Designing a minibinder against a dinitrogenase iron-molybdenum cofactor biosynthesis protein

The binder covers a surface of helices, strands and loops, where hydrophobic side chains mix with polar groups and exposed backbone. The target is a dinitrogenase iron-molybdenum cofactor biosynthesis protein from Dethiosulfovibrio, or possibly one domain of it. All structures here are computer models, and all binding outcomes are predicted from them, not measured.

Target sequence: MKIAFPVENGLICPHFGHAPEFVFVEIKDGVQGKRETETPPKHEPGVLPRWLKENGTDVLVSGGLGSRASEILVSQGIQVITGVTGPIDQAIAKLIDGELKGTGSLCSHDHGDCDH

Starting binder sequence: SKEEEKKLKEFKKEMRELAEKLIREVIEEFIKEGKKITNFVEMMVAIQERVLDVQLKYIKSLGKDFIRIYDEIFYEVYKKVKKEFEKELKKKQ

Computed backbone of the complex, before any changes:
Amino acid sequence: MKIAFPVENGLICPHFGHAPEFVFVEIKDGVQGKRETETPPKHEPGVLPRWLKENGTDVLVSGGLGSRASEILVSQGIQVITGVTGPIDQAIAKLIDGELKGTGSLCSHDHGDCDH
Amino acid sequence: SKEEEKKLKEFKKEMRELAEKLIREVIEEFIKEGKKITNFVEMMVAIQERVLDVQLKYIKSLGKDFIRIYDEIFYEVYKKVKKEFEKELKKKQ
Repeated sequence: MKIAFPVENGLICPHFGHAPEFVFVEIKDGVQGKRETETPPKHEPGVLPRWLKENGTDVLVSGGLGSRASEILVSQGIQVITGVTGPIDQAIAKLIDGELKGTGSLCSHDHGDCDH
Repeated sequence: SKEEEKKLKEFKKEMRELAEKLIREVIEEFIKEGKKITNFVEMMVAIQERVLDVQLKYIKSLGKDFIRIYDEIFYEVYKKVKKEFEKELKKKQ
């Protein structure tokens, strides 16, 4: 399976649509395989979900995701896990250990992250 | 509203029943194939084609809360069913 992460400075982005980079990780039989970093296309409606599908993405792991993006991704057969924050390497470790789940992270009052 | 609460209860009930059914089926398949049952995300991928119609049924009405509630239910049921199968395997030894 192939998992996509929106990333900035080694951290999972709180906003799917504004990430400067995406990291793609292949997992086969519970073992991490190929890891690639790609620059996403320019942000336009529907462009990122299509791009993720074209890259063979099975799962998107993000900090946050809008209702419309969720609908498009799910309709394309991409599973979505939200509420995952922090260093991408920690998220990958939890994924391999089978402990990664899409629970809400702490909502920061100081940075406007609660807008989602 | 009471109508929104009723729809949410129906969604949760349907999703728990579906999760129970599908997760049991996939774990049995994994055991027959000699695969580990240790990764929730692999389980999510394995059931994806079987849940899509139900996901599409509810995602428009629940919006972004759909993803969180869906993942919570499936994770809870997965942990329960996995534990049951692990106990059954130990009793046969």

The 93-residue binder meets the target mainly through its second and third helices. Every mutation is in the binder, and each mutant is made from and compared with the current lead, initially the starting design.

What happens when Phe40, at the start of helix 2, goes to Pro? Prediction: affinity decreases sharply. Phe40 only grazes target Gly98 and Leu100, yet the mutant has no reliable binding pose. Such light contacts do not explain the loss.

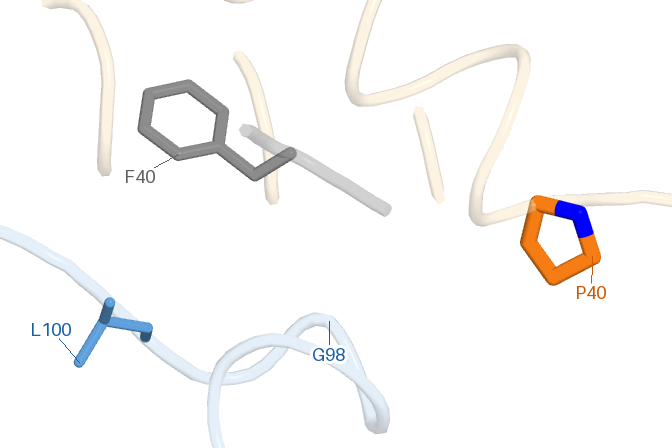
Phe40 to Pro, overlaid on the earlier pose near target Gly98 and Leu100, with the old side chain gray, the new one orange and the target's residues blue. In every panel, a dashed line is a polar contact in that particular model; the text counts only contacts that most of the models share.

How does Gln55 to Met, further along helix 2, fare? Prediction: it ranks far worse. Gln55 rests against target Val74 and hydrogen-bonds to target Gln79, whereas the mutant cannot be placed with confidence. Methionine is similar in size but lacks the amide, suggesting that polarity matters here.

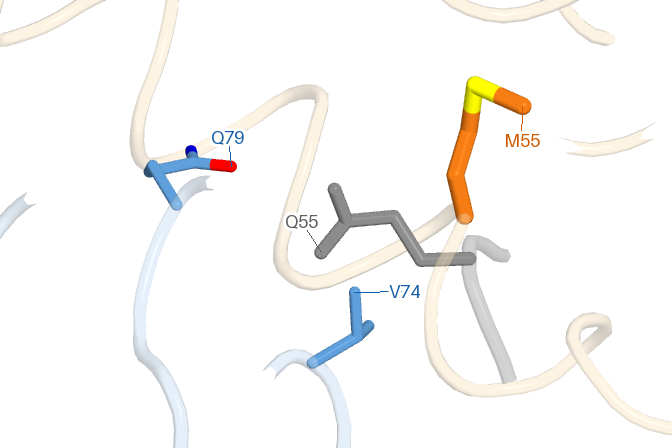
Gln55 to Met, overlaid on the earlier pose, with target Val74 and Gln79.

What about Ile59 to Phe, late in helix 2? Prediction: a much weaker binder is expected. Ile59 fits against target Ser70, Glu71 and Val74, and no convincing pose emerges with phenylalanine. The rigid ring may be too bulky to lie against this target helix.

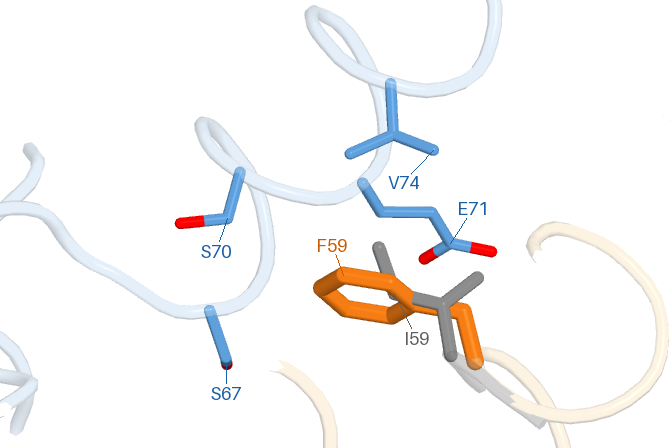
Ile59 to Phe, with target Ser67, Ser70, Glu71 and Val74.

What does Glu42 to Arg, a charge reversal in helix 2, do? Prediction: affinity is essentially unchanged. Both side chains touch target Met1, and arginine adds a salt bridge to target Asp29. Such pairings often yield little when water competes for the charges, which may apply here.

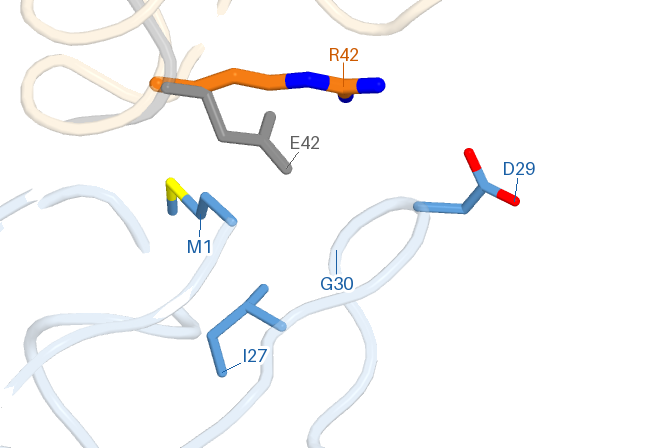
Glu42 to Arg, with target Met1, Ile27, Asp29 and Gly30.

And if Phe40 goes to Met? Prediction: affinity increases. Methionine brushes target Gly98 and Leu100 as lightly as phenylalanine does. Elsewhere, binder Glu42 gains a hydrogen bond to the target Asp29 backbone and binder Arg68 reaches target Gly104, while binder Gln55 loses its bond to target Gln79. A flexible side chain may let the binder settle differently. This mutant becomes the current lead.

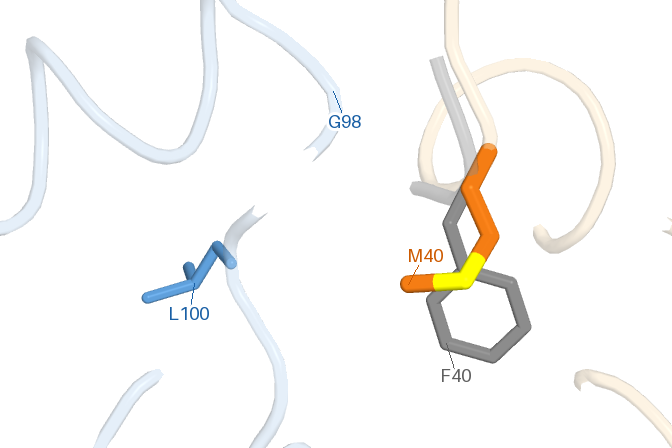
Phe40 to Met, with target Gly98 and Leu100.

What follows from Ile67 to His, in helix 3? Prediction: the mutant ranks better. Histidine keeps isoleucine's contacts with target Val80 and Gly104, reaches target Leu106, and hydrogen-bonds to target Ser70. A compact ring that offers both packing and polar nitrogens seems suited to this mixed patch. His67 joins Met40 in the current lead.

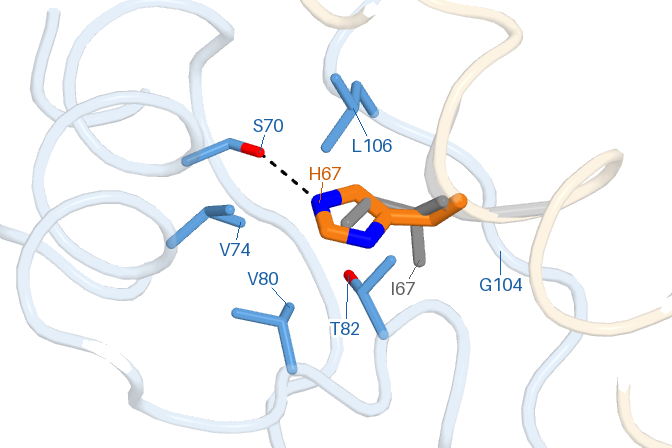
Ile67 to His, with target Ser70, Val74, Val80, Thr82, Gly104 and Leu106.

How do Asn39 to Ile, in the loop before helix 2, and Gln48 to Asn and Ile59 to Val, within that helix, fare together? Prediction: they rank about level with the current lead. The pose shifts, and position 39 trades a hydrogen bond to the target Leu95 backbone for contact with target Gly30. Where Gln48 touches target Gly77, Asn48 hydrogen-bonds to its backbone and to target Gln79. Val59 adds contact with target Ser70. Gains and losses may cancel, and the set is not kept.

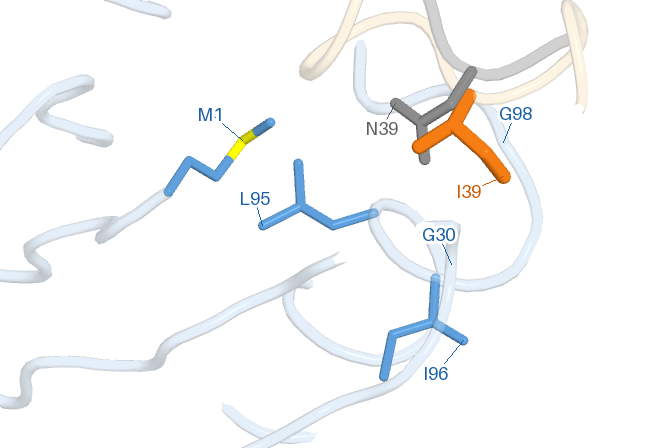
Asn39 to Ile, with target Met1, Gly30, Leu95, Ile96 and Gly98.

What if Met40 goes to Pro? Prediction: affinity stays about the same. Position 40 exchanges contact with target Lys101 for target Gly98. A helix's first turn often accommodates proline, though that leaves its heavy cost in the starting design unexplained. Met40 stays.

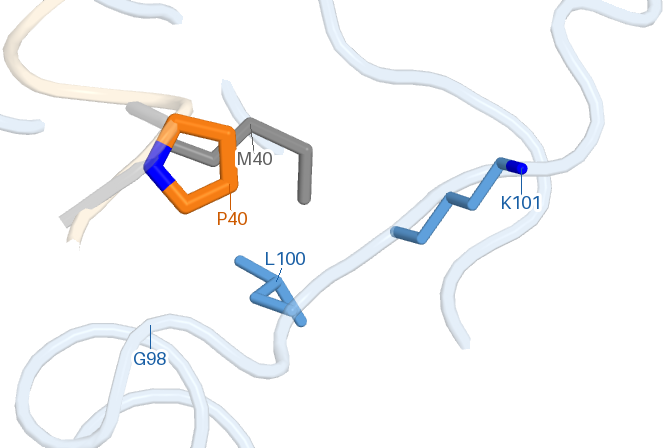
Met40 to Pro, with target Gly98, Leu100 and Lys101.

What does Ile59 to Val do alone? Prediction: a weaker binder is expected. Valine keeps the contacts with target Glu71 and Val74 and adds target Ser70, but binder His67 loses its hydrogen bond to that serine and its contact with target Gly104. In this setting, removing one carbon may unsettle neighboring interactions.

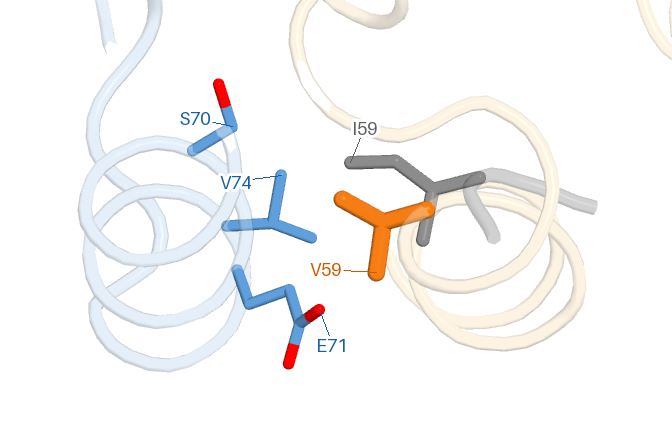
Ile59 to Val, with target Ser70, Glu71 and Val74.

How does the loop mutation Asn39 to Ala turn out? Prediction: affinity falls steeply. Asn39 hydrogen-bonds to the target Leu95 backbone and touches target Gly98, while alanine hardly reaches either. Isoleucine also lacks that bond yet is tolerated alongside other mutations, so the trouble may be losing the bond with nothing to compensate.

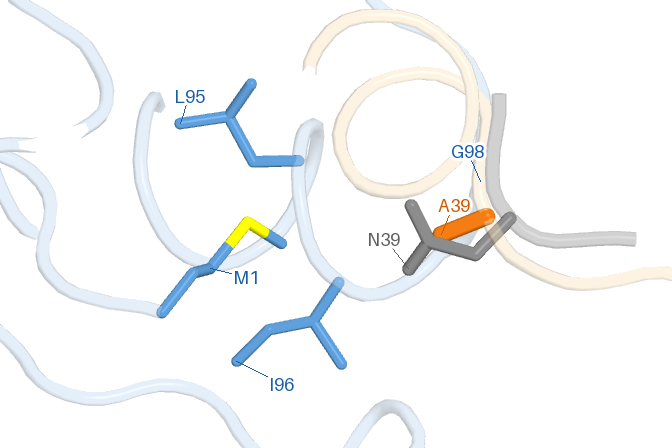
Asn39 to Ala, with target Met1, Leu95, Ile96 and Gly98.

What about Val45 to Thr, in helix 2? Prediction: this mutant ranks worse. Valine contacts target Met1 and Asp58, and threonine retains only Met1. Their shapes are alike, but a hydroxyl is probably a poorer neighbor than a methyl for the hydrophobic methionine.

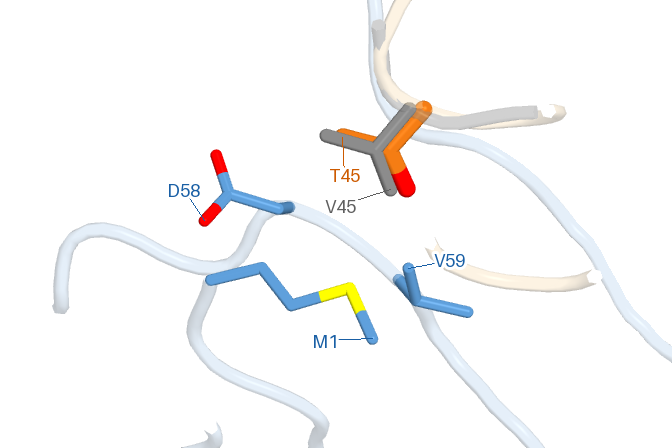
Val45 to Thr, with target Met1, Asp58 and Val59.

What comes of combining Thr38 to Ile, in the loop, with Phe66 to Leu and Arg68 to Asn, in helix 3? Prediction: a far weaker binder is expected. The original residues only skim the target, Thr38 at its Gly98, Phe66 at its Val74, and Arg68 at its Thr103 and Gly104. The mutant has no dependable pose, which these contacts do not explain, and no single mutation can be blamed.

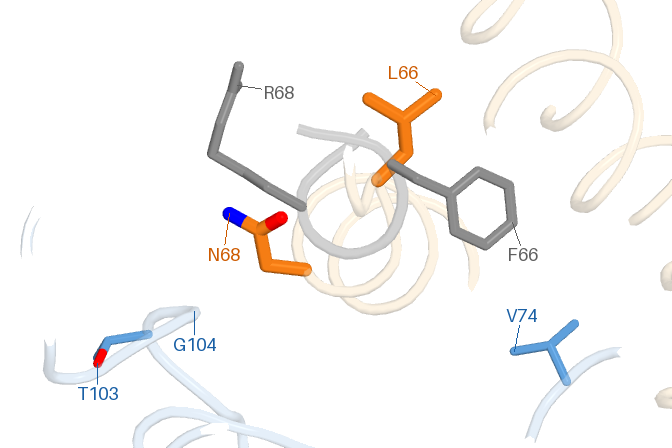
Arg68 to Asn and Phe66 to Leu, with target Val74, Thr103 and Gly104.

How does His67 to Tyr compare? Prediction: it ranks far worse. Tyrosine still touches target Val80 and Leu106, and exchanges target Gly104 for Val74. Its hydrogen bond goes to the backbone of target Ser70. Despite further new contacts elsewhere, the larger ring may fit this patch less comfortably than histidine.

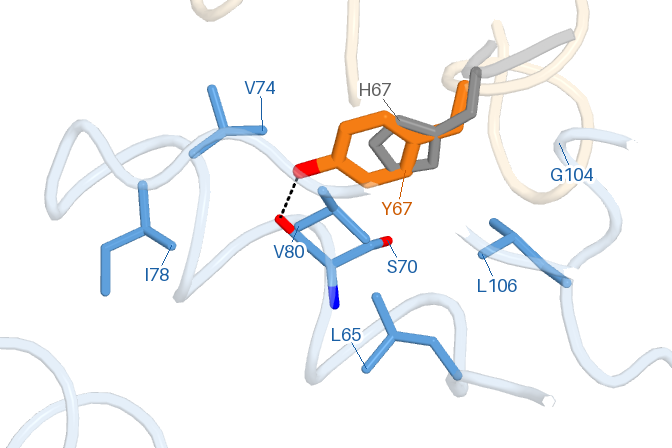
His67 to Tyr, with target Leu65, Ser70, Val74, Ile78, Val80, Gly104 and Leu106.

What happens with Gln55 to Asn? Prediction: affinity holds roughly steady. In the current lead, Gln55 leans on target Val74, which the shorter asparagine scarcely reaches. That contact appears dispensable, at least while the side chain remains an amide. Gln55 stays.

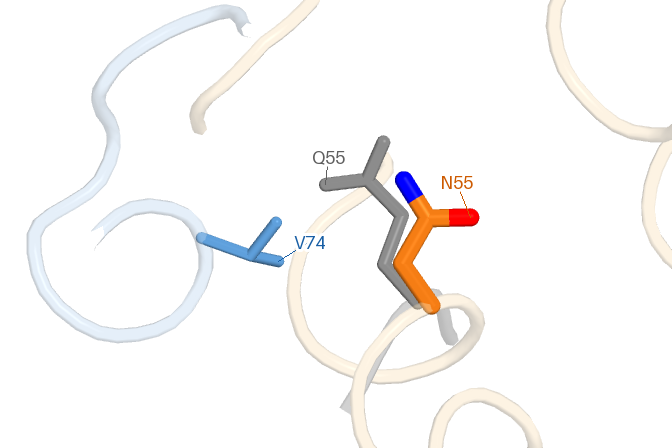
Gln55 to Asn, with target Val74.

How do Asn39 to Ile and Ile59 to Val fare with Asp71 to Asn, in helix 3? Prediction: affinity increases. Asp71 makes only glancing contact with the target, but Asn71 hydrogen-bonds to the backbone of target Val80 and Thr82. Unlike aspartate, an amide can donate hydrogen bonds as well as accept them, which plausibly suits an exposed strand.

The pose shifts, with Ile39 giving up the bond to target Leu95 and lying loosely near it, and Val59 adding target Ser70. Binder Met40 now meets target Leu100, and binder Val41 meets target Ile3. Asn71 is an appealing explanation, but it is never tested alone, so the credit belongs to the set. All three enter the current lead.

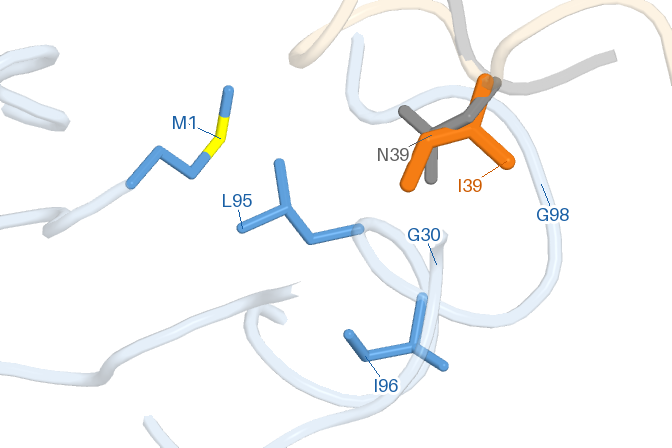
Asn39 to Ile, with target Met1, Gly30, Leu95, Ile96 and Gly98.

What does Gln55 to Met do in this background? Prediction: affinity decreases greatly. Gln55 again hydrogen-bonds to target Gln79, and methionine replaces that with contact to target Val74. Since asparagine is tolerated in an earlier lead without this bond, the preference may be for a polar side chain more than for one particular partner.

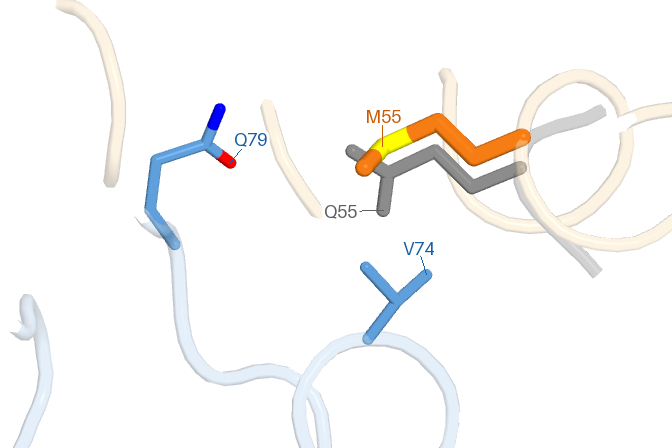
Gln55 to Met, with target Val74 and Gln79.

And Met40 to Pro in this background? Prediction: the mutant ranks worse. Met40 lies against target Glu99 and Leu100, while proline reaches only target Gly98. Hydrogen bonds from binder Met44 to target Gln79 and from binder His67 to target Ser70 also disappear. Proline's cost evidently depends on the surrounding design.

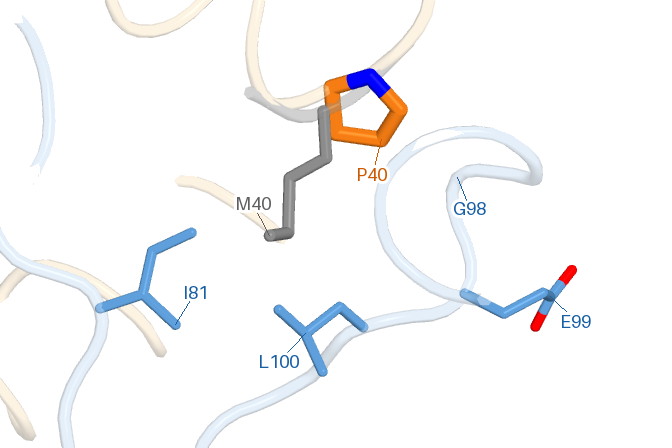
Met40 to Pro, with target Ile81, Gly98, Glu99 and Leu100.

What if Met40 to Pro comes with Ile31 to Leu, in helix 1, and Tyr75 to Ser, in helix 3? Prediction: a weaker binder is expected. Position 31 makes no lasting target contact either way, and proline again trades target Glu99 and Leu100 for Gly98. Tyr75 hydrogen-bonds to target Glu99 and touches target Lys101, whereas serine just grazes target Thr103. Proline alone already ranks worse, so serine's share is uncertain.

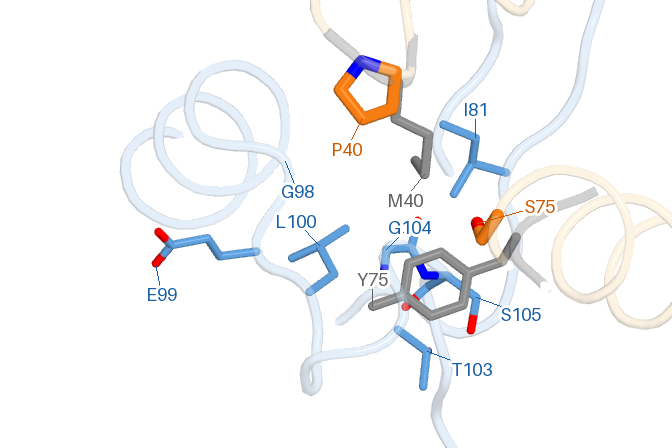
Met40 to Pro and Tyr75 to Ser, with target Ile81, Gly98, Glu99, Leu100, Thr103, Gly104 and Ser105.

The best design overall carries Asn39 to Ile, Phe40 to Met, Ile59 to Val, Ile67 to His and Asp71 to Asn. It ranks far better than the start, with a confidently modeled interface.

Final binder sequence: SKEEEKKLKEFKKEMRELAEKLIREVIEEFIKEGKKITIMVEMMVAIQERVLDVQLKYVKSLGKDFHRIYNEIFYEVYKKVKKEFEKELKKKQ

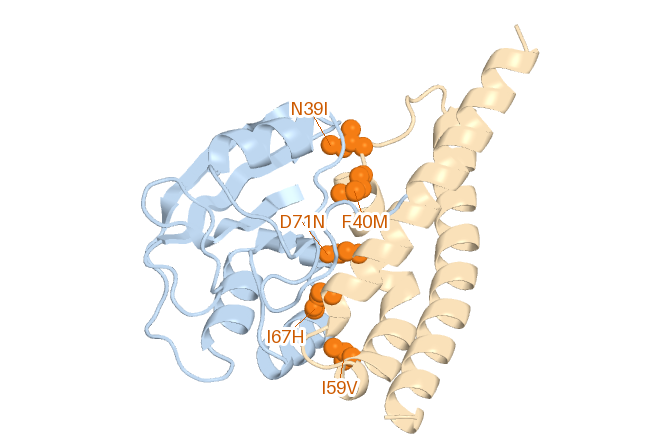
The final complex, with the target pale blue, the binder pale orange and side chains that differ from the start as orange spheres.

So what does this target want? Along binder helix 2, the predictions favor flexible Met40 beside target Glu99 and Leu100, hydrophobic Val45 against target Met1, an amide at 55, and a modest branched side chain at 59. Binder Val41, Met44, Leu52 and Leu56 also carry the modeled interface, though they are untested. In helix 3, the predictions favor His67 beside target Ser70 and Val80, and Asn71 against the target's strand backbone when it comes with Ile39 and Val59. Binder Tyr75 reaches target Glu99 and Lys101.

They disfavor binders with phenylalanine at 59, tyrosine at 67, methionine at 55, threonine at 45 or alanine at 39. Proline at 40 is neutral at best, and valine at 59 is predicted to weaken binding when introduced alone.